# Side-chain replacements in a minibinder against a bacterial formylmethanofuran dehydrogenase subunit E domain-containing protein

Our target is a bacterial formylmethanofuran dehydrogenase subunit E domain-containing protein.

Target sequence: MTDSLIVTDHGTTLDFTYEDALRYHGPQAPGGVAHAYKVLERALGVLGGEGSVERRELVVTTAHGGPGVRDAFELVTRAVTEGRYTVDSSLARPERGNALALYVFRVGYRGASATLTVREGFVVDELITLSRKTDRTAEDESRLTVLKQEMADRVMSSPAESVYDVEIGTLPA

Starting minibinder: MKYDSIEELKAAARELVADVADQVDSFEELEDEIREAFRDKFGEPDEDELSEFRSFVYQVLKEDYPELFDSLMNELIYNF

The predicted pose of the binder on its target:
């Protein structure tokens, strides 16, 4: 059986796999897609209780402005298209270093919220260094491609609770 | 411990930010300044001391220089 994210759309059940999100996004940011997948897996688990989550009621705020993250959230929630997805740098945790600083996600659903923060070990400094390097050599580009795939594989092979810490809260009325 | 109180560390963070706010335009520059400032005031930091100092530096940036804070966060590129 293939793992998938389960939501409803006006009562109709939909399922989305990591492969679905990767096909929607394309090949550029497989790690960002993987991170968003695990954030959603964790958030749906804690916000949905025993019931299905209605996809169009999810509200997302994140410090992460990356396109892989955005596209994976859009596929599952439609929040980018429908104006329920906000990039807000004030959520950032730069004291954790530039590799982890922006991996913060606040997911709201029906008065509840879950704030998800990446755990150490799931984003490596070399990836940040190479991605920000000007004038990358062909060897640098090859290494960057390998690091992107290794991050995606590590994230997807780990339980969501091992990748993301969660704090539960309430949204103001 | 290389400082006498948390208030001393916060004061050092405010001093650093005031000194560099109009000069720093990258994460790497700021990280160098953070380590150097701690070293000059308190001696060579361990990673826990540096992490705590960094937290206060970014707190001051967010509170007092929010546009610079946003600019530094937006400089990060997570296209992977």
């Amino acid at each position: 059986m293939t793992d998938s994210l389960i939501v409803t759309d006006h009562g109709t059940t939909l399922d989305f796999t990591y492969e679905d999100a990767l096909r929607y996004h394309g090949p550029q940011a497989p790690g960002g897609v993987a991170h968003a997948y695990k954030v959603l897996e964790r958030a749906l688990g804690v916000l949905g209780g025993e019931g299905s989550v209605e996809r169009r009621e999810l509200v997302v705020t994140t410090a992460h402005g990356g396109p892989g993250v955005r596209d994976a959230f859009e596929l599952v929630t439609r929040a980018v298209t429908e104006g329920r997805y906000t990039v807000d740098s004030s959520l950032a945790r730069p004291e954790r270093g530039n590799a982890l600083a922006l991996y913060v996600f606040r997911v709201g659903y029906r008065g509840a919220s879950a704030t998800l923060t990446v755990r150490e070990g799931f984003v490596v400094d070399e990836l940040i260094t190479l991605s920000r390097k000007t004038d990358r050599t062909a060897e640098d580009e090859s290494r960057l491609t390998v690091l992107k795939q290794e991050m995606a594989d590590r994230v997807m092979s780990s339980p969501a609770e091992s990748v993301y810490d969660v704090e539960i809260g309430t949204l103001p009325a | 411990m290389k400082y006498d109180s948390i208030e001393e560390l916060k004061a050092a963070a405010r001093e650093l930010v005031a000194d560099v706010a109009d000069q720093v335009d990258s994460f790497e520059e700021l990280e160098d300044e953070i380590r150097e400032a701690f070293r000059d005031k308190f001696g060579e930091p361990d990673e826990d001391e540096l992490s705590e100092f960094r937290s206060f530096v970014y707190q001051v940036l967010k509170e007092d220089y929010p546009e610079l804070f946003d600019s530094l966060m937006n400089e990060l590129i997570y296209n992977f």

Every structure and every effect on binding here is predicted by computer, not measured.

## E28M/L76Y/F80V

Let's begin with three replacements together. Binder E28 forms a salt bridge with target R132, and binder L76 rests against target N98 and L102. The binder's terminal F80 lies among target L127, I128, S131, K148 and M151, its backbone hydrogen-bonded to G31 and G32.

Carrying E28M/L76Y/F80V, the binder forms a far weaker predicted interaction than the starting design, which remains our baseline. The mutant cannot be placed reliably, so we have no new contacts to read. Losing a charge, adding bulk or shrinking the terminal side chain could each be responsible.

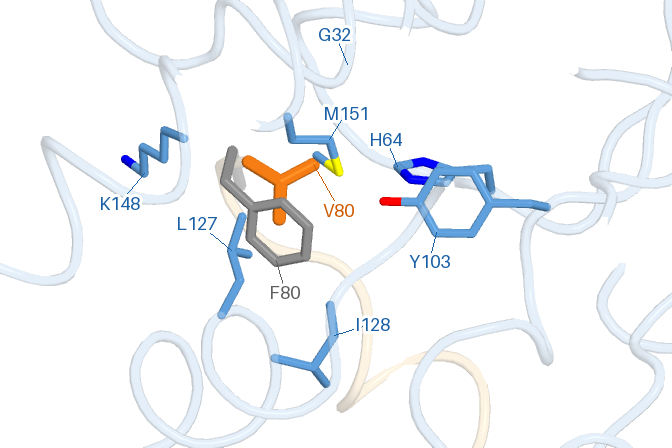
Binder F80V, with the old side chain gray, the new one orange, and target residues, including L127, I128 and M151, blue. The close-ups each come from a single predicted structure, whose polar contacts are dashed; some don't hold up in repeat predictions, and the text doesn't count them.

## F27Y/Y58N/E75L

Binder F27 and Y58 both lean on target P94, with F27 also reaching N98. Binder E75 holds target R132 through a salt bridge and a backbone hydrogen bond.

We try F27Y/Y58N/E75L, and predicted binding drops steeply, so the baseline stays. Again, no dependable pose emerges. The mutant adds a hydroxyl, removes a ring and removes a charge, and we can't separate their effects.

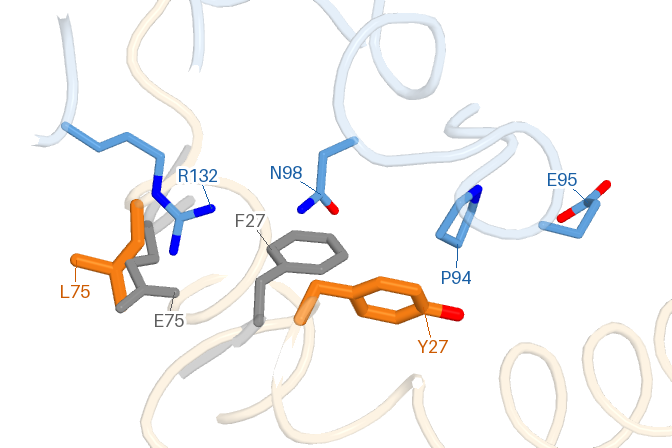
Binder F27Y and E75L with target P94, E95, N98 and R132.

## E28T/Y58F/M73I

Here we revisit binder E28, the partner of target R132, and Y58, beside target P94. We also replace binder M73, which nestles among target S89, A92, P94 and L102.

With E28T/Y58F/M73I, the modelled complex seems much more loosely bound, and we keep the baseline. The binder's position is too uncertain to interpret. Branched isoleucine may fit poorly where flexible methionine lay, but the other replacements are suspects too.

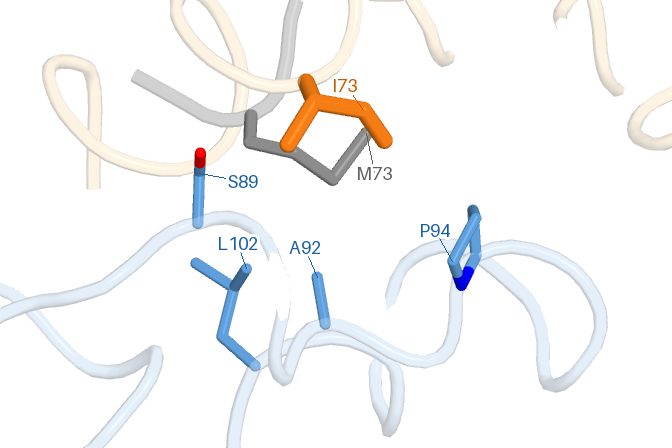
Binder M73I with target S89, A92, P94 and L102.

## S51Y

Now a single replacement. S51, on the binder's third helix, has no lasting contact with the target.

S51Y improves predicted affinity and becomes the baseline. The tyrosine lies against target E95, binder R54 gains a hydrogen bond to the E95 backbone, and binder F27 reaches target G97. Meanwhile, binder Y78 loses its contacts with target H64, A99 and Y103. Plausibly, the ring spans a gap that serine cannot.

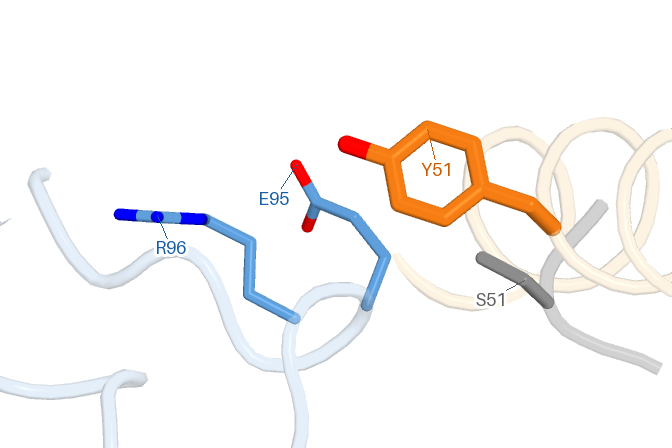
Binder S51Y with target E95 and R96.

## F27L/Y51D/K62L

Binder F27 covers target P94, G97 and N98, while the new Y51 meets target E95. Binder K62 touches target S90 and hydrogen-bonds to its backbone.

Carrying F27L/Y51D/K62L, the binder roughly matches the baseline in predicted strength, and we don't adopt it. L27 only grazes target N98 and R132, D51 makes no stable contact, and L62 touches S90 without the hydrogen bond. Binder E28 and R54 also lose their polar links. The contacts don't explain why these losses cost so little, and they caution us against calling Y51 essential.

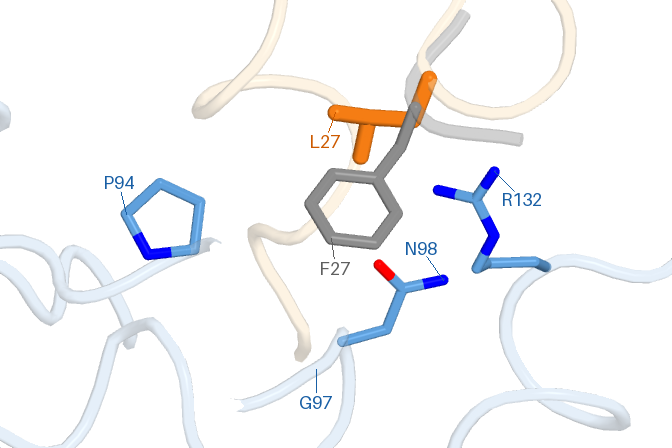
Binder F27L with target P94, G97, N98 and R132.

## R54E

Binder R54, on the third helix, lies along target E95 and hydrogen-bonds to its backbone.

We try R54E; modelled binding falls, and arginine stays. The glutamate still touches E95, but the hydrogen bond is gone, as are the binder's F27 contact with target G97 and E28 salt bridge to R132. A likely reason is that we have put one negative charge beside another.

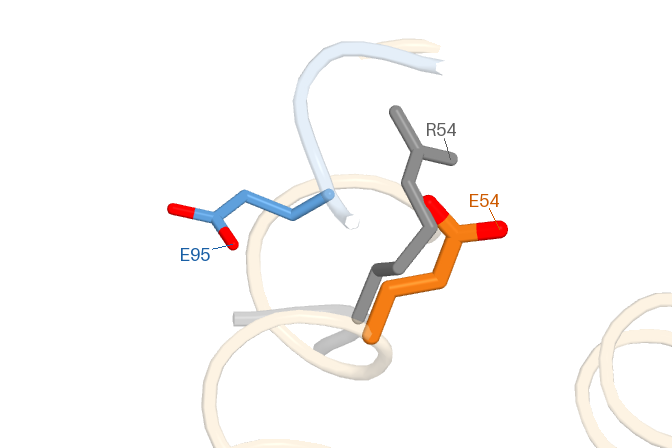
Binder R54E with target E95.

## Y58I

One turn along that helix, binder Y58 spans target P94 and E95.

With Y58I, the predicted complex seems more loosely bound, so we retain tyrosine. Isoleucine reaches only P94. Binder F27 lets go of target G97 and N98, and binder S55 of E95, although binder E28 and K62 gain hydrogen bonds to target N98 and A92, respectively. A broad ring probably covers this patch better than a short, branched chain.

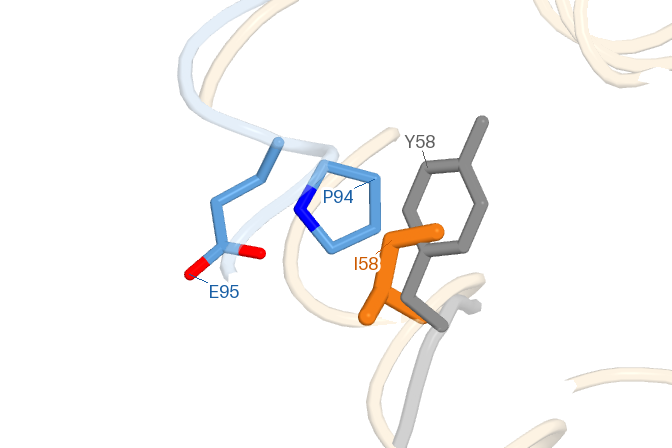
Binder Y58I with target P94 and E95.

## I77Q

Let's move to the binder's tail, where I77 just brushes target L102.

I77Q strengthens predicted affinity, giving us a new baseline. Glutamine sits against L102 and hydrogen-bonds to the backbone of target A63 and G65. Binder Y51 also reaches target R96, while the binder's E28 salt bridge, F27 contact with G97 and M73 contact with L102 lapse. The gain probably comes from the amide, which can pair with a loop's exposed backbone as isoleucine cannot.

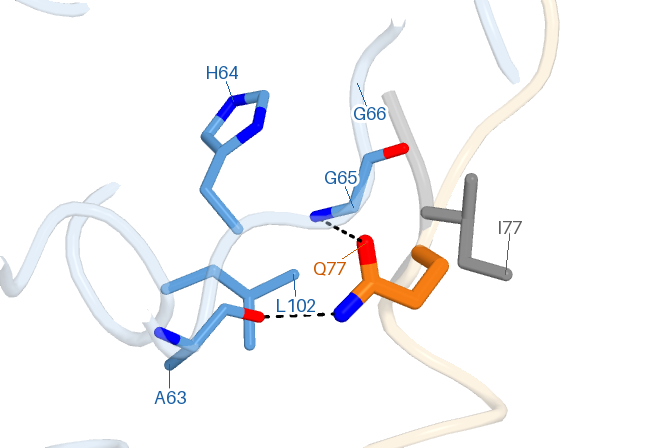
Binder I77Q with target A63 through G66 and L102.

## Y58W

Back to binder Y58, whose ring lies over target P94 and E95.

Carrying Y58W, the binder is expected to hold about as well as the baseline, which stands. Tryptophan covers the same residues; binder F27 regains target G97, and binder Y51 loses R96. Either large ring apparently suits this patch.

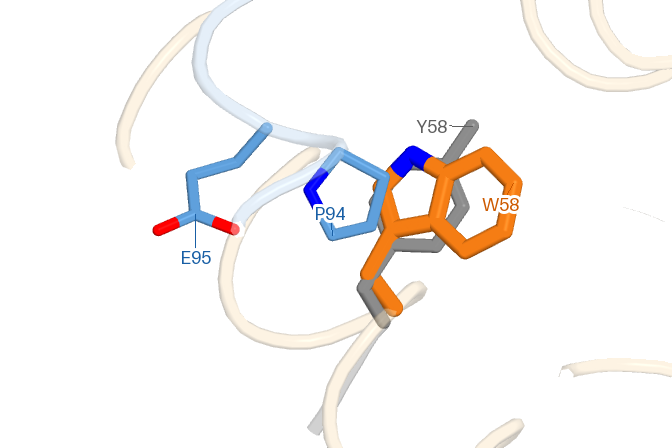
Binder Y58W with target P94 and E95.

## L76F

L76, on the binder's fourth helix, contacts target N98, L102 and R132, and its backbone hydrogen-bonds to R132.

We try L76F, and computed binding declines, so leucine stays. Phenylalanine touches N98, A101 and L102 but gives up R132, and binder F27 loses target P94. New tail contacts, from binder N79 to target P67 and from F80 to G32 and I128, evidently don't compensate. The ring may be too bulky to preserve the surrounding fit.

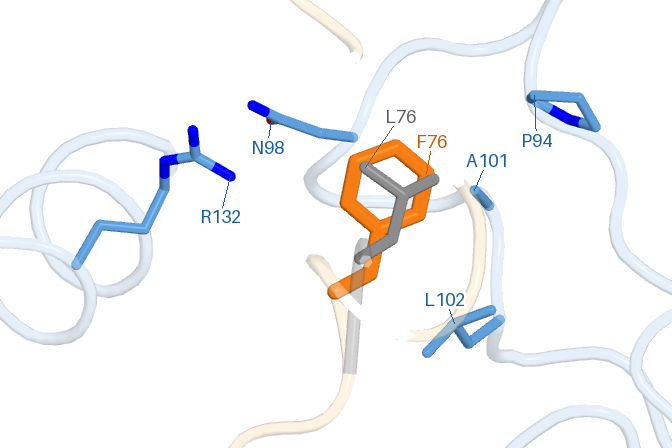
Binder L76F with target P94, N98, A101, L102 and R132.

## R54K/Y58W/N79D

Binder R54 touches target E95 and bonds to its backbone, and binder Y58 covers P94 and E95. In the binder's tail, N79 only skims target S131 and R136.

With R54K/Y58W/N79D, the modelled complex seems more tightly bound, and all three replacements enter the baseline. K54 hardly meets E95, W58 keeps tyrosine's contacts, and D79 settles against target P67. Binder F27 recovers target G97, M73 recovers L102, and F80 gains a backbone hydrogen bond to G31. Y58W alone made little difference, so the tail's new seating is a tempting explanation, but neither K54 nor D79 is tested separately.

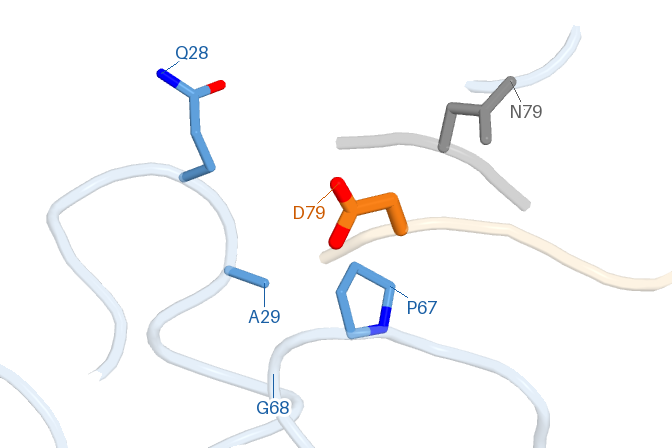
Binder N79D, with the old binder laid onto the new pose, beside target Q28, A29, P67 and G68.

## D64E/Y78V/F80L

Binder D64 makes no persistent target contact, and Y78 now only brushes target H64 and S131. Binder F80 lies against target L127, I128, S131 and M151, with its backbone bond to G31.

D64E/Y78V/F80L leaves predicted affinity about where it is, so the baseline holds. E64 also makes no lasting contact, and V78 meets target S131 and R132. L80 keeps G31, L127 and M151 but loses I128 and S131. Valine's gains may offset leucine's losses.

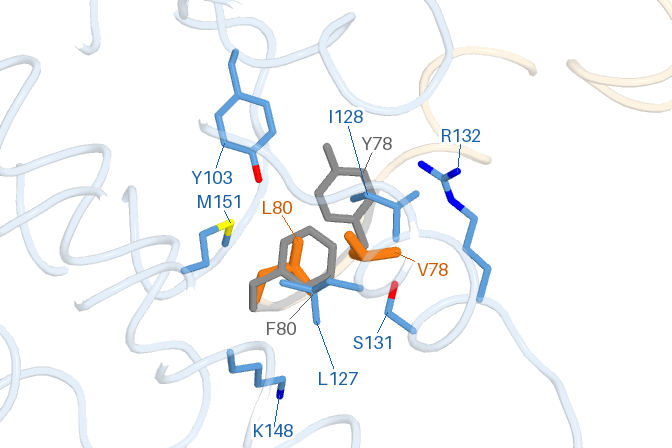
Binder F80L and Y78V with target residues including L127, I128, S131, R132 and M151.

## S55A

Binder S55, on the third helix, sits against target E95.

Carrying S55A, the binder essentially equals the baseline in predicted strength, and we keep serine. Alanine makes the same contact, suggesting that the hydroxyl contributes little.

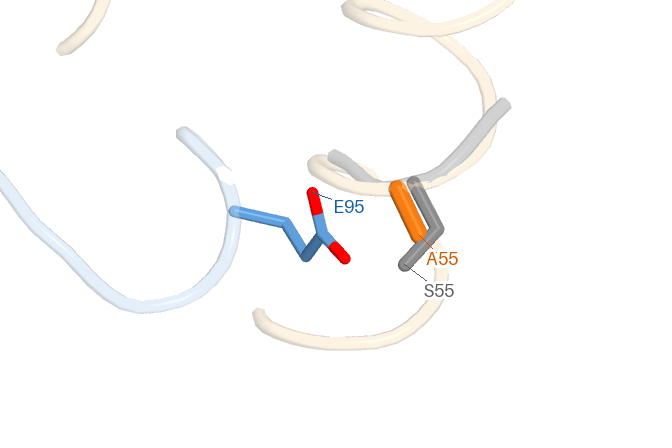
Binder S55A with target E95.

## E28D

E28, on the binder's second helix, has no consistent target partner in the current baseline.

We try E28D; modelled binding holds about steady, and glutamate stays. Aspartate does restore the salt bridge to target R132. Perhaps water competes for these charges, leaving little net benefit.

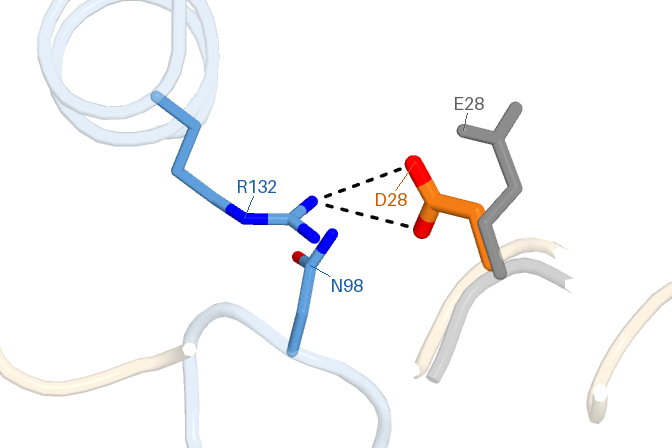
Binder E28D with target N98 and R132.

## E75Q/Y78V/F80L

Binder E75 now only grazes target R132, as Y78 does H64 and S131. Binder F80 still bonds to target G31 and contacts L127, I128, S131 and M151.

With E75Q/Y78V/F80L, the predicted complex seems about as tightly bound, and the baseline is unchanged. Q75 stays marginal, V78 again meets S131 and R132, and L80 again gives up I128 and S131. Since Y78V/F80L fares similarly with D64E, the charge at binder position 75 seems dispensable here.

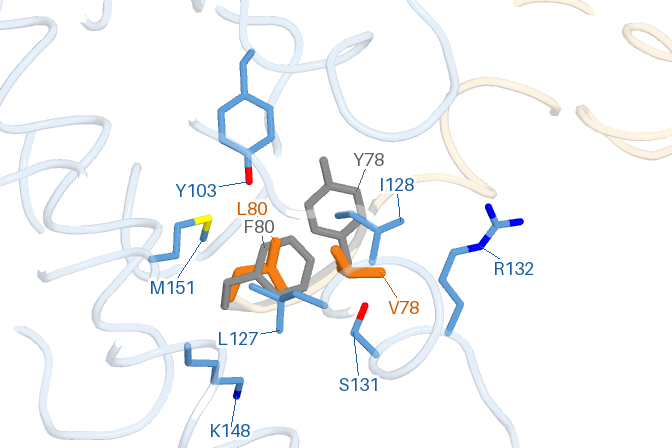
Binder F80L and Y78V with target residues including L127, S131, R132 and M151.

## What this target wants

Our best design carries S51Y/R54K/Y58W/I77Q/N79D. It is predicted to bind far better than the start, with a confidently modelled interface.

Final minibinder: MKYDSIEELKAAARELVADVADQVDSFEELEDEIREAFRDKFGEPDEDELYEFKSFVWQVLKEDYPELFDSLMNELQYDF

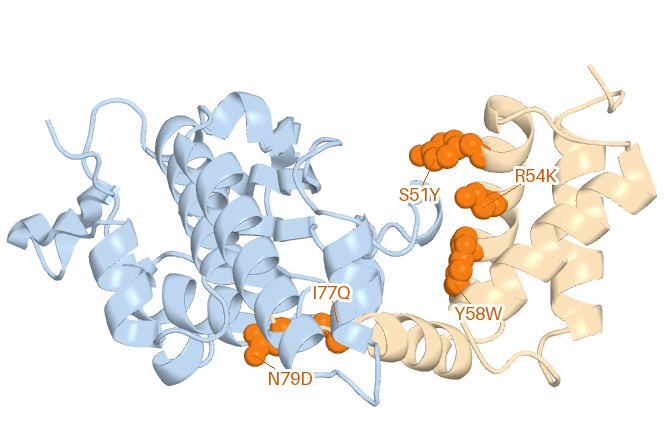
The whole final complex, with the target pale blue, the binder pale orange and side chains that differ from the start as orange spheres.

The predictions favor broad coverage of target P94 and E95. That means a large aromatic at binder position 58, helped by tyrosine at 51 and a small residue at 55. Binder F27, F69 and M73 also surround P94, while binder K62 and D70 hydrogen-bond to target S90 and S89, though none of these is tested alone.

Toward the binder's tail, the predictions favor leucine at 76, against target N98 and L102, and glutamine at 77, bonding to the backbone of target A63 and G65. Binder D79 rests on target P67, and a sizeable hydrophobic residue at 80 meets target L127 and M151; leucine serves there when paired with Y78V.

They disfavor glutamate at binder position 54, isoleucine at 58 and phenylalanine at 76. And a salt bridge from binder position 28 to target R132, appealing as it looks, adds no clear predicted affinity.